Scientist: The binder covers a patch made mostly of β-strands, with some adjoining loops, on an immunoglobulin V-set domain-containing protein from Carnivora.

The target is: MLGFYFLGHSFICQKAEVRGPEGGTLTAYCKYTSGWESYKKWWCRGKHWNSCRILVKTTGSERLMKKGQASIQDDHGIRTINMTLEELRRDDADTYRCGIEKTGKDLGYKFSVIIDPGRGPPP

The starting nanobody is: EVQLVESGGGLVQAGESLRLSCAASGSISDQALMGWYRQPPGKQREGVAAILQDGETFYAESVKGRFAISKANAKNTVYLQMNSLRPEDTAVYYCKVGQGLKSYWGQGTQVTVSS

Modelled complex:
Amino acid sequence: MLGFYFLGHSFICQKAEVRGPEGGTLTAYCKYTSGWESYKKWWCRGKHWNSCRILVKTTGSERLMKKGQASIQDDHGIRTINMTLEELRRDDADTYRCGIEKTGKDLGYKFSVIIDPGRGPPP
Amino acid sequence: EVQLVESGGGLVQAGESLRLSCAASGSISDQALMGWYRQPPGKQREGVAAILQDGETFYAESVKGRFAISKANAKNTVYLQMNSLRPEDTAVYYCKVGQGLKSYWGQGTQVTVSS
Repeated sequence: MLGFYFLGHSFICQKAEVRGPEGGTLTAYCKYTSGWESYKKWWCRGKHWNSCRILVKTTGSERLMKKGQASIQDDHGIRTINMTLEELRRDDADTYRCGIEKTGKDLGYKFSVIIDPGRGPPP
Repeated sequence: EVQLVESGGGLVQAGESLRLSCAASGSISDQALMGWYRQPPGKQREGVAAILQDGETFYAESVKGRFAISKANAKNTVYLQMNSLRPEDTAVYYCKVGQGLKSYWGQGTQVTVSS
């Protein structure tokens, strides 16, 4: 099993797929290795790196940042990025990425969001 | 809607162990992140350890290998086993539950490690 210890630049979402119910809230977590704490963190929507639209970005601090449905919060102590998408709709299903803004190419990791149709009107 | 009660803090000598407990009541999401934060004297609160409902754990680098976070068989109680304590571990330790945009905090329990 290949670990993320090959030469220091690991950035991992916990799951390749994250699910949330239609009408509900989805939370995903990514973790990063030591040294990236004060860097800005972001997440975006889109399958391809060059066209992935930034949803919201931290300022380098641990302050919760919110823009529309999307939120992001960095925890420097345990090195996690908490990403939340509220009021889920079926068309929120897509490929997303979380990442770290740095000099040169950003670090990033993609994951799929799947919306379960479990919150429709009562039968 | 979530309430948290910490216990297990106290005064110990360097090298000794303590076990903190946090009992959570109320509705806990299966996507919740439960964990421990600490505020050392004169410093900002910092994350120490956290655990997801599926059992995955996260640790601050300064406590890796010394501290262990775990859950009881029920998902409503978390523990922090603190071994090989050092004076720099002195802090008020807070339990936290994060779910969605909401964070719930306990009142804190003092841990003091004397040299």

Colleague: Numbering runs sequentially along each chain, with no antibody scheme. All the structures and binding effects here are model predictions, not experimental results. Each mutant is made from, and compared with, the template, meaning the best design so far.

Scientist: Binder L52, in CDR2, rests against target Y29. What does L52A do?

Colleague: Computed binding goes down sharply, and the model finds no reliable placement for the binder. Alanine is probably too short to cover the tyrosine ring.

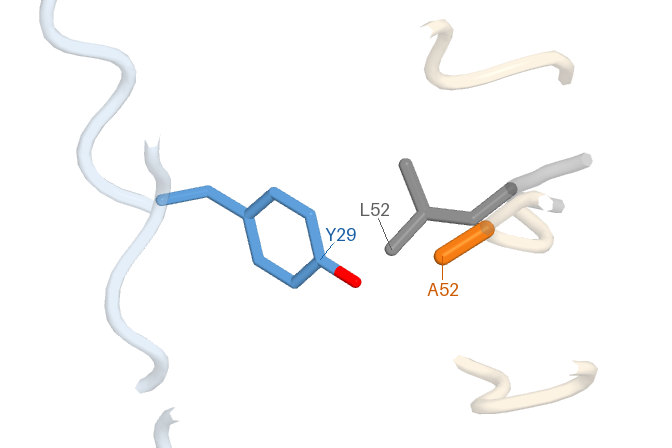
Binder edit L52A beside target Y29, with the old side chain gray, the new one orange and target residues blue. In every panel, a dashed line is a polar contact in that particular model; the text counts only contacts that most of the models share.

Scientist: F58, also in CDR2, lies against target K31, I78 and T80. What about F58A?

Colleague: Predicted affinity decreases greatly, with no dependable pose. Removing the ring likely leaves a gap over I78 and the nonpolar parts of its neighbors.

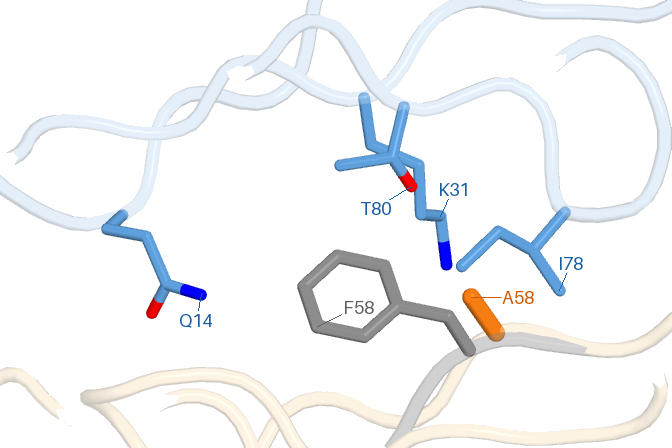
F58A with target Q14, K31, I78 and T80.

Scientist: Take L33Y with Y59N. In CDR1, L33 touches target Y29, while the backbone of Y59 hydrogen-bonds to target R79.

Colleague: The pair sends computed binding far down and leaves the docking uncertain. Tyrosine may crowd position 33, whereas asparagine could in principle keep a backbone bond, but neither edit is isolated.

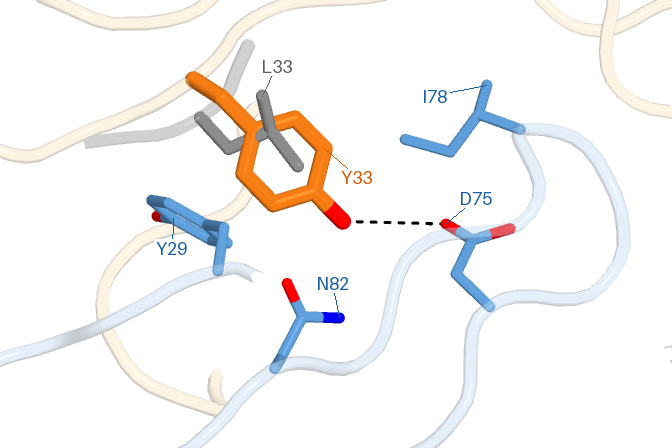
L33Y with target Y29, D75, I78 and N82.

Scientist: E56 touches target Q14 and forms a salt bridge with target K31. G100, in CDR3, grazes target T25, T27, N82 and T84. How does E56I with G100D fare?

Colleague: There is a large decrease in predicted affinity, and no trustworthy complex. Isoleucine cannot make the salt bridge, and aspartate adds charge beside uncharged residues. Either could be responsible.

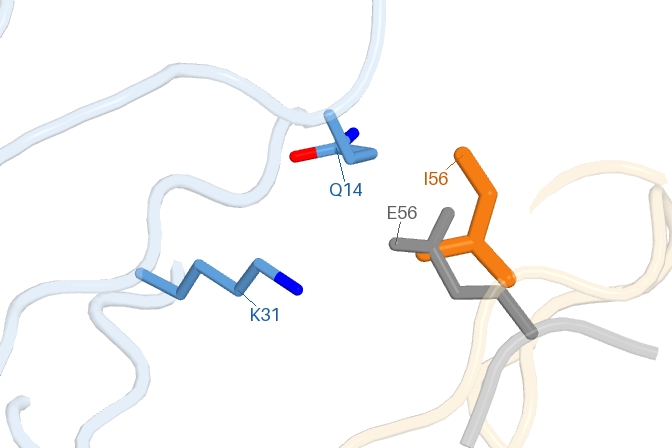
E56I with target Q14 and K31.

Scientist: And Q31S with L101E? Binder Q31 hydrogen-bonds to the backbone of target R19 and T27, and L101 sits against target L64, T84 and E86.

Colleague: Computed binding goes down steeply, and the pose is unresolved. Serine may not reach as far as glutamine, and the new glutamate could repel target E86.

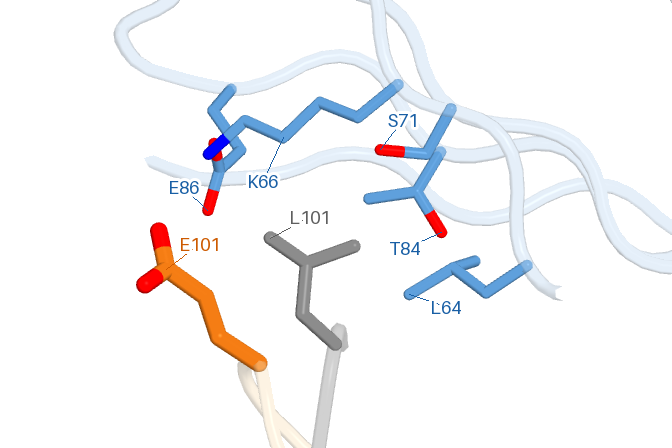
L101E laid onto the template's pose, with target L64, K66, S71, T84 and E86.

Scientist: F58Y adds a hydroxyl to the ring that meets target K31, I78 and T80. What happens?

Colleague: Predicted affinity decreases heavily, and the binder has no clear position. The hydroxyl may lack room or a hydrogen-bond partner, so being aromatic seems insufficient here.

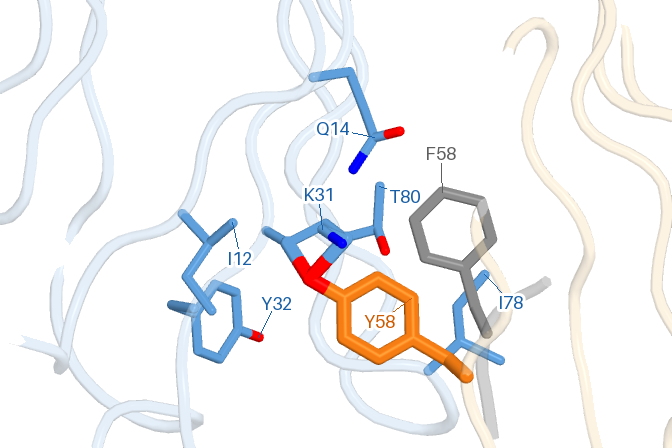
F58Y with target I12, Q14, K31, Y32, I78 and T80.

Scientist: Consider L33I, E56D and G100Y together. On the target, L33 touches Y29, E56 meets Q14 and K31, and G100 skims the strands around T25 and T84.

Colleague: Computed binding goes up, and this mutant becomes the template. The pose shifts. D56 keeps the salt bridge to target K31, I33 only brushes target I78 and N82, and Y100 has no stable partner. Binder Y37 and A50 now reach target I78, and Q53 meets target Y29. Meanwhile, binder Q31 loses both hydrogen bonds, and F58 leaves target K31. The gain may come from this reseating, which cannot be assigned to one edit.

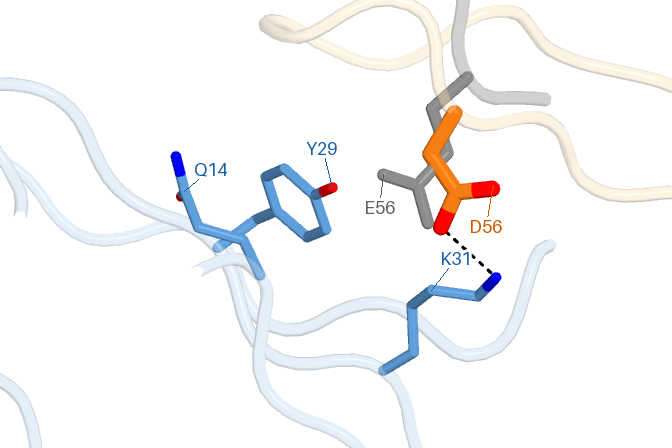
E56D with target Q14, Y29 and K31.

Scientist: Binder Q53 now leans on target Y29. What is the effect of Q53E?

Colleague: A severe decrease in predicted affinity, without a credible pose. The shape hardly changes, so the likely cause is the added charge or the loss of the amide's hydrogen-bond donor.

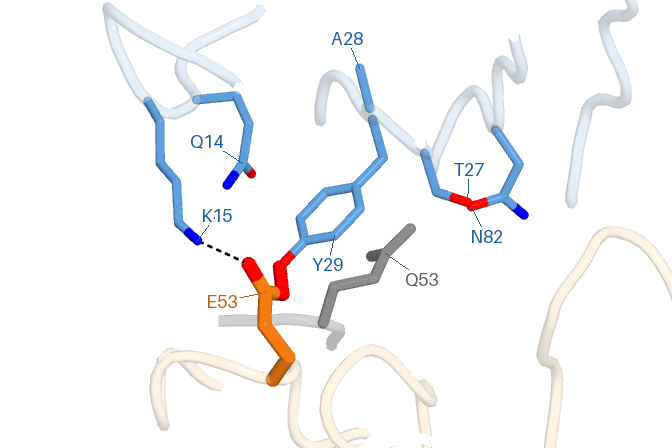
Q53E with target Q14, K15, T27, A28, Y29 and N82.

Scientist: What about D56W, T57D and K96H? D56 pairs with target K31, the backbone of T57 hydrogen-bonds to that same residue, and K96 pairs with target D75.

Colleague: Computed binding goes a long way down, and no arrangement is convincing. Tryptophan is uncharged and histidine mostly so, which plausibly costs both salt bridges. The part T57D plays is unknown.

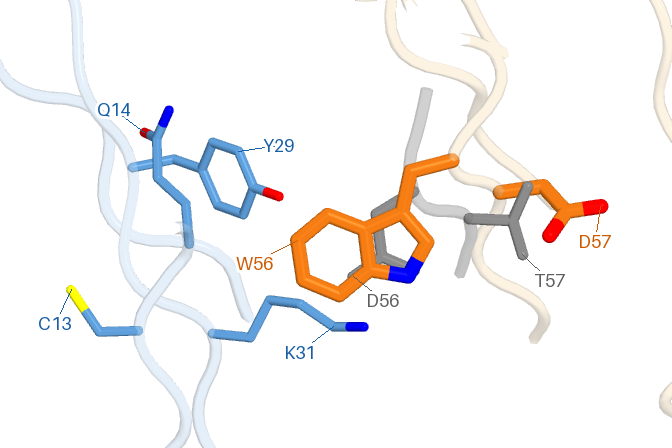
D56W and T57D laid onto the template's pose, with target C13, Q14, Y29 and K31.

Scientist: Binder A50 touches target I78. How does A50M do?

Colleague: Predicted affinity decreases drastically, and the model cannot settle on a complex. Methionine suits isoleucine chemically, but where a methyl group already makes contact, a longer chain probably pushes the surfaces apart.

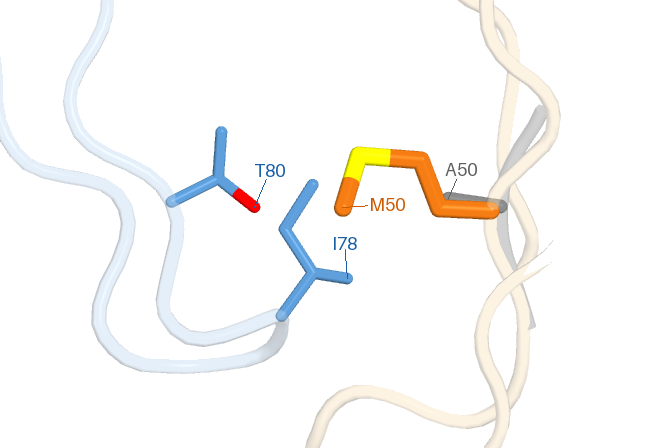
A50M laid onto the template's pose, with target I78 and T80.

Scientist: Take L52F, D56R and F58L. Here L52 contacts target Y29 and K31, D56 pairs with target K31, and F58 covers target G77, I78 and R79.

Colleague: Together they bring computed binding down sharply, leaving the pose in doubt. Arginine puts a positive charge by the target lysine, and leucine gives up the flat ring. Those are plausible costs, but this mutant judges no edit individually.

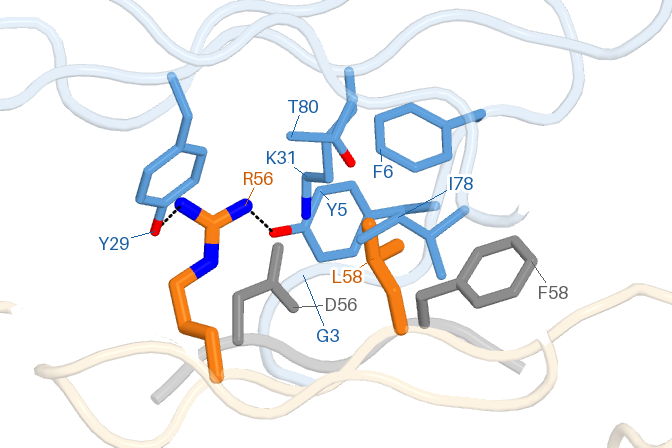
D56R and F58L with target G3, Y5, F6, Y29, K31, I78 and T80.

Scientist: And L52V alone, at that contact with target Y29 and K31?

Colleague: Predicted affinity decreases greatly, with no reliable docking. Valine is hydrophobic but shorter than leucine. Together with the alanine result, that suggests this position needs reach.

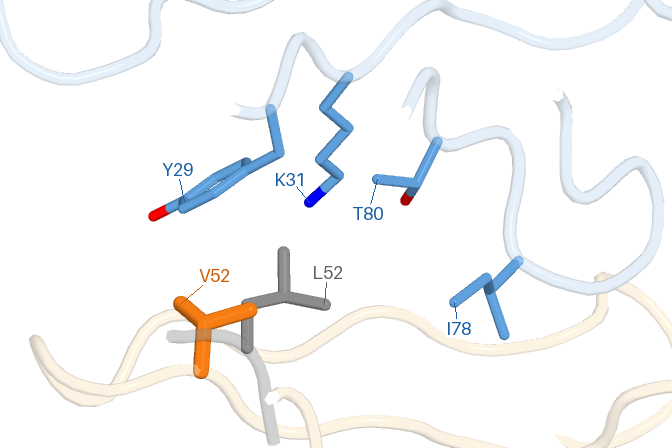
L52V with target Y29, K31, I78 and T80.

Scientist: What does F58N do where the ring covers target G77, I78 and R79?

Colleague: Down goes computed binding, by a wide margin, and the placement is uncertain. A small polar amide is probably a poor replacement for a broad nonpolar face.

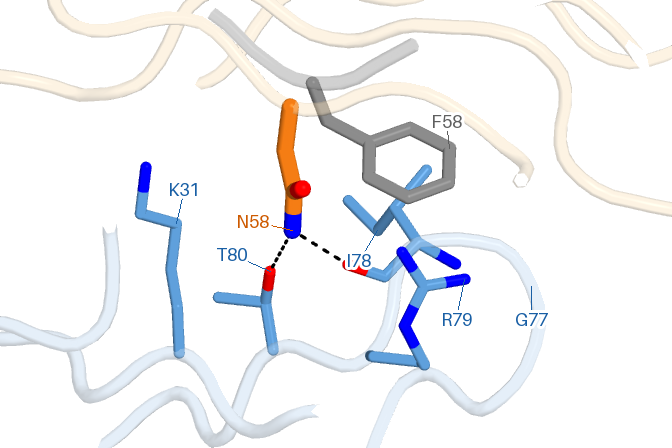
F58N with target K31, G77, I78, R79 and T80.

Scientist: Suppose D56Y comes with Y100G. D56 has its salt bridge to target K31, and Y100 has no lasting contact.

Colleague: Predicted affinity decreases, though a pose survives. Y56 lies against target K31, G100 just grazes target T84, and binder L101 loses touch with target S71. The ring may partly make up for the lost charge pair, but the change at 100 could matter too.

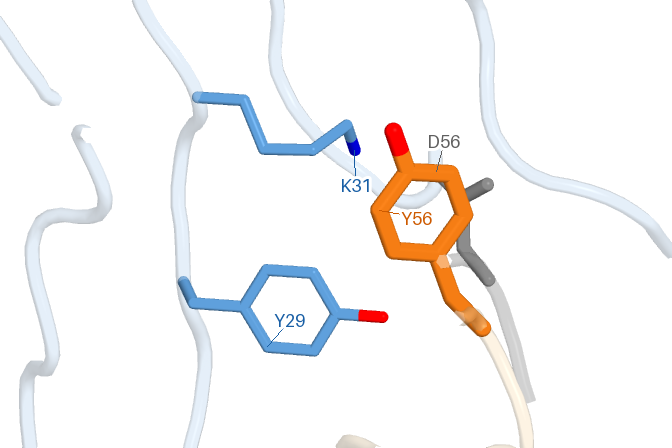
D56Y with target Y29 and K31.

Scientist: How about Y100F with L101T? Y100 lacks a steady partner, and L101 touches target L64, S71 and T84.

Colleague: Predicted affinity increases, so both edits enter the template. F100 settles against target T25, while T101 keeps the contact with target L64. Dropping the hydroxyl may let the ring sit closer, or the smaller threonine may let the loop adjust. The two effects are not separated.

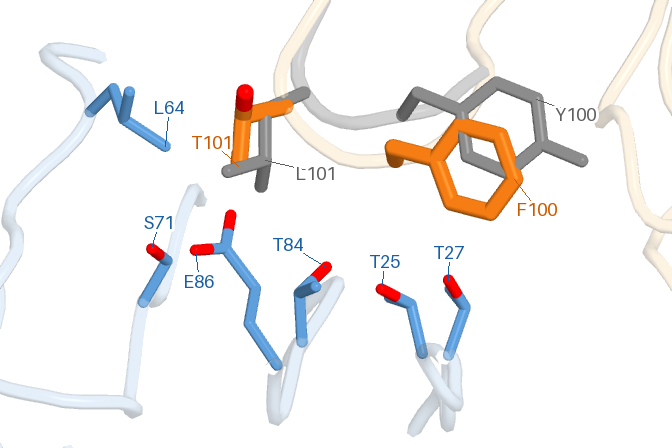
L101T and Y100F with target T25, T27, L64, S71, T84 and E86.

Scientist: D56 is still paired with target K31. What comes of D56Q?

Colleague: Computed binding goes down steeply, and no pose stands out. Glutamine has neither aspartate's charge nor the ring that tyrosine laid against the lysine, which may explain it.

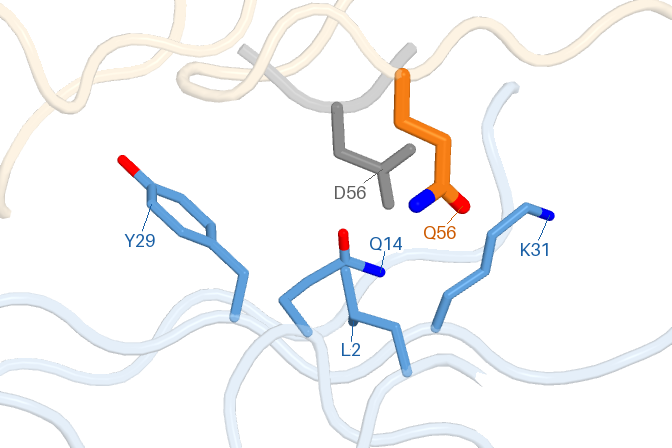
D56Q with target L2, Q14, Y29 and K31.

Scientist: Consider F58T, F100H and T101Y. On the target, F58 covers G77, I78 and R79, F100 meets T25, and T101 meets L64.

Colleague: The decrease in predicted affinity is large, and the complex is poorly defined. Losing F58 could be enough, judging by the single edits there, so this says little about histidine or tyrosine in CDR3.

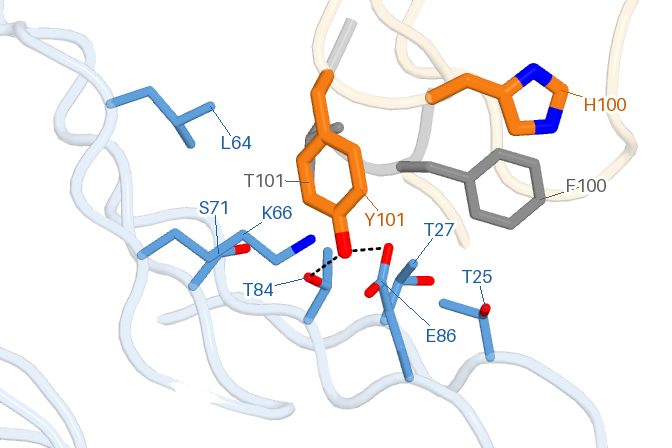
T101Y and F100H with target T25, T27, L64, K66, S71, T84 and E86.

Scientist: What about L52F by itself, where leucine touches target Y29 and K31?

Colleague: Computed binding goes up, and F52 joins the template. It keeps both contacts and adds target T80, probably because the larger ring fills space that leucine leaves open. The earlier mutant containing L52F therefore likely suffered from D56R, F58L or both, although its template differed.

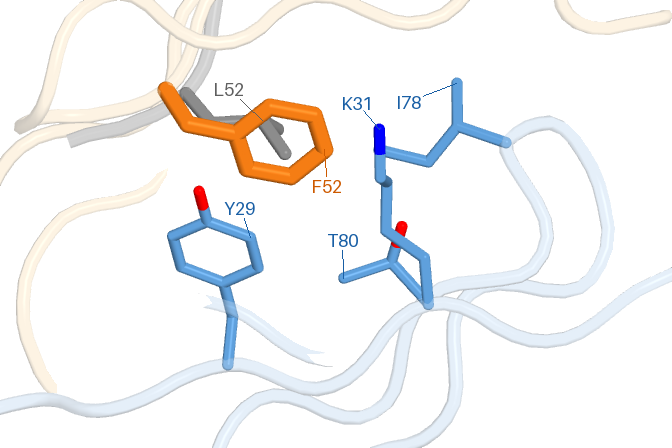
L52F with target Y29, K31, I78 and T80.

Scientist: And I33L, K96H and T101S? I33 lightly touches target Y29, I78 and N82, K96 pairs with target D75, and T101 contacts target L64 and T84.

Colleague: Predicted affinity decreases sharply, with no secure placement. Histidine probably weakens the salt bridge, serine drops a methyl group, and leucine changes the branching at 33. Both mutants containing K96H fare badly, but neither isolates it.

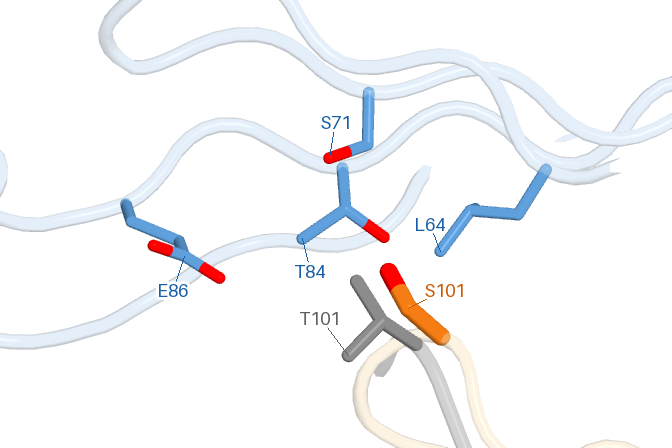
T101S laid onto the template's pose, with target L64, S71, T84 and E86.

Scientist: Which design comes out best overall?

Colleague: The one carrying L33I, L52F, E56D, G100F and L101T. Its predicted affinity is far above the starting design's, and its interface is modelled with confidence.

Its sequence is: EVQLVESGGGLVQAGESLRLSCAASGSISDQAIMGWYRQPPGKQREGVAAIFQDGDTFYAESVKGRFAISKANAKNTVYLQMNSLRPEDTAVYYCKVGQFTKSYWGQGTQVTVSS

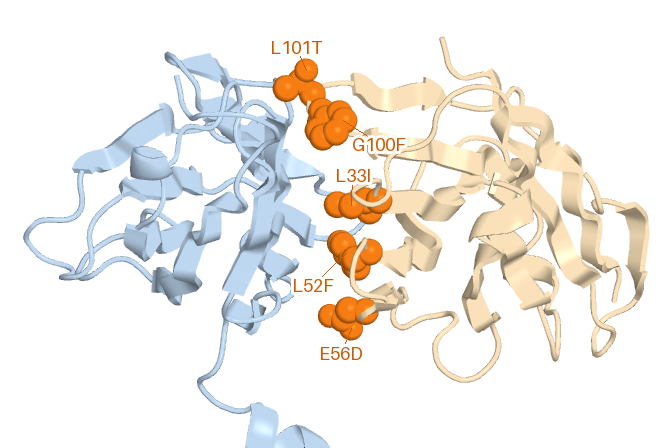
The whole final complex, with the target pale blue, the binder pale orange and side chains that differ from the start as orange spheres.

Scientist: So what does this target want from a binder?

Colleague: The predictions favor a closely fitted, nonpolar core in CDR2. That means phenylalanine at 52 against target Y29, K31 and T80, phenylalanine at 58 over target G77, I78 and R79, and a small alanine at 50 beside target I78. Neutral Q53 touches target Y29 and hydrogen-bonds to the backbone of target T27, while binder D54 hydrogen-bonds to target Y29.

They also favor complementary charges, with binder D56 opposite target K31 and binder K96 opposite target D75, which binder Y37 also hydrogen-bonds to. In CDR3, F100 rests on target T25 and bonds through its backbone to target N82 and T84, while T101 meets target L64 and T84. Binder Q31 hydrogen-bonds to the backbone of target T25 and T27. Support for positions 31, 96, 100 and 101 is less direct, since they only change alongside other edits.

The predictions argue against shortening 52, replacing the phenylalanine at 58 even with tyrosine, adding bulk at 50, putting an acid at 53 or removing the acid at 56.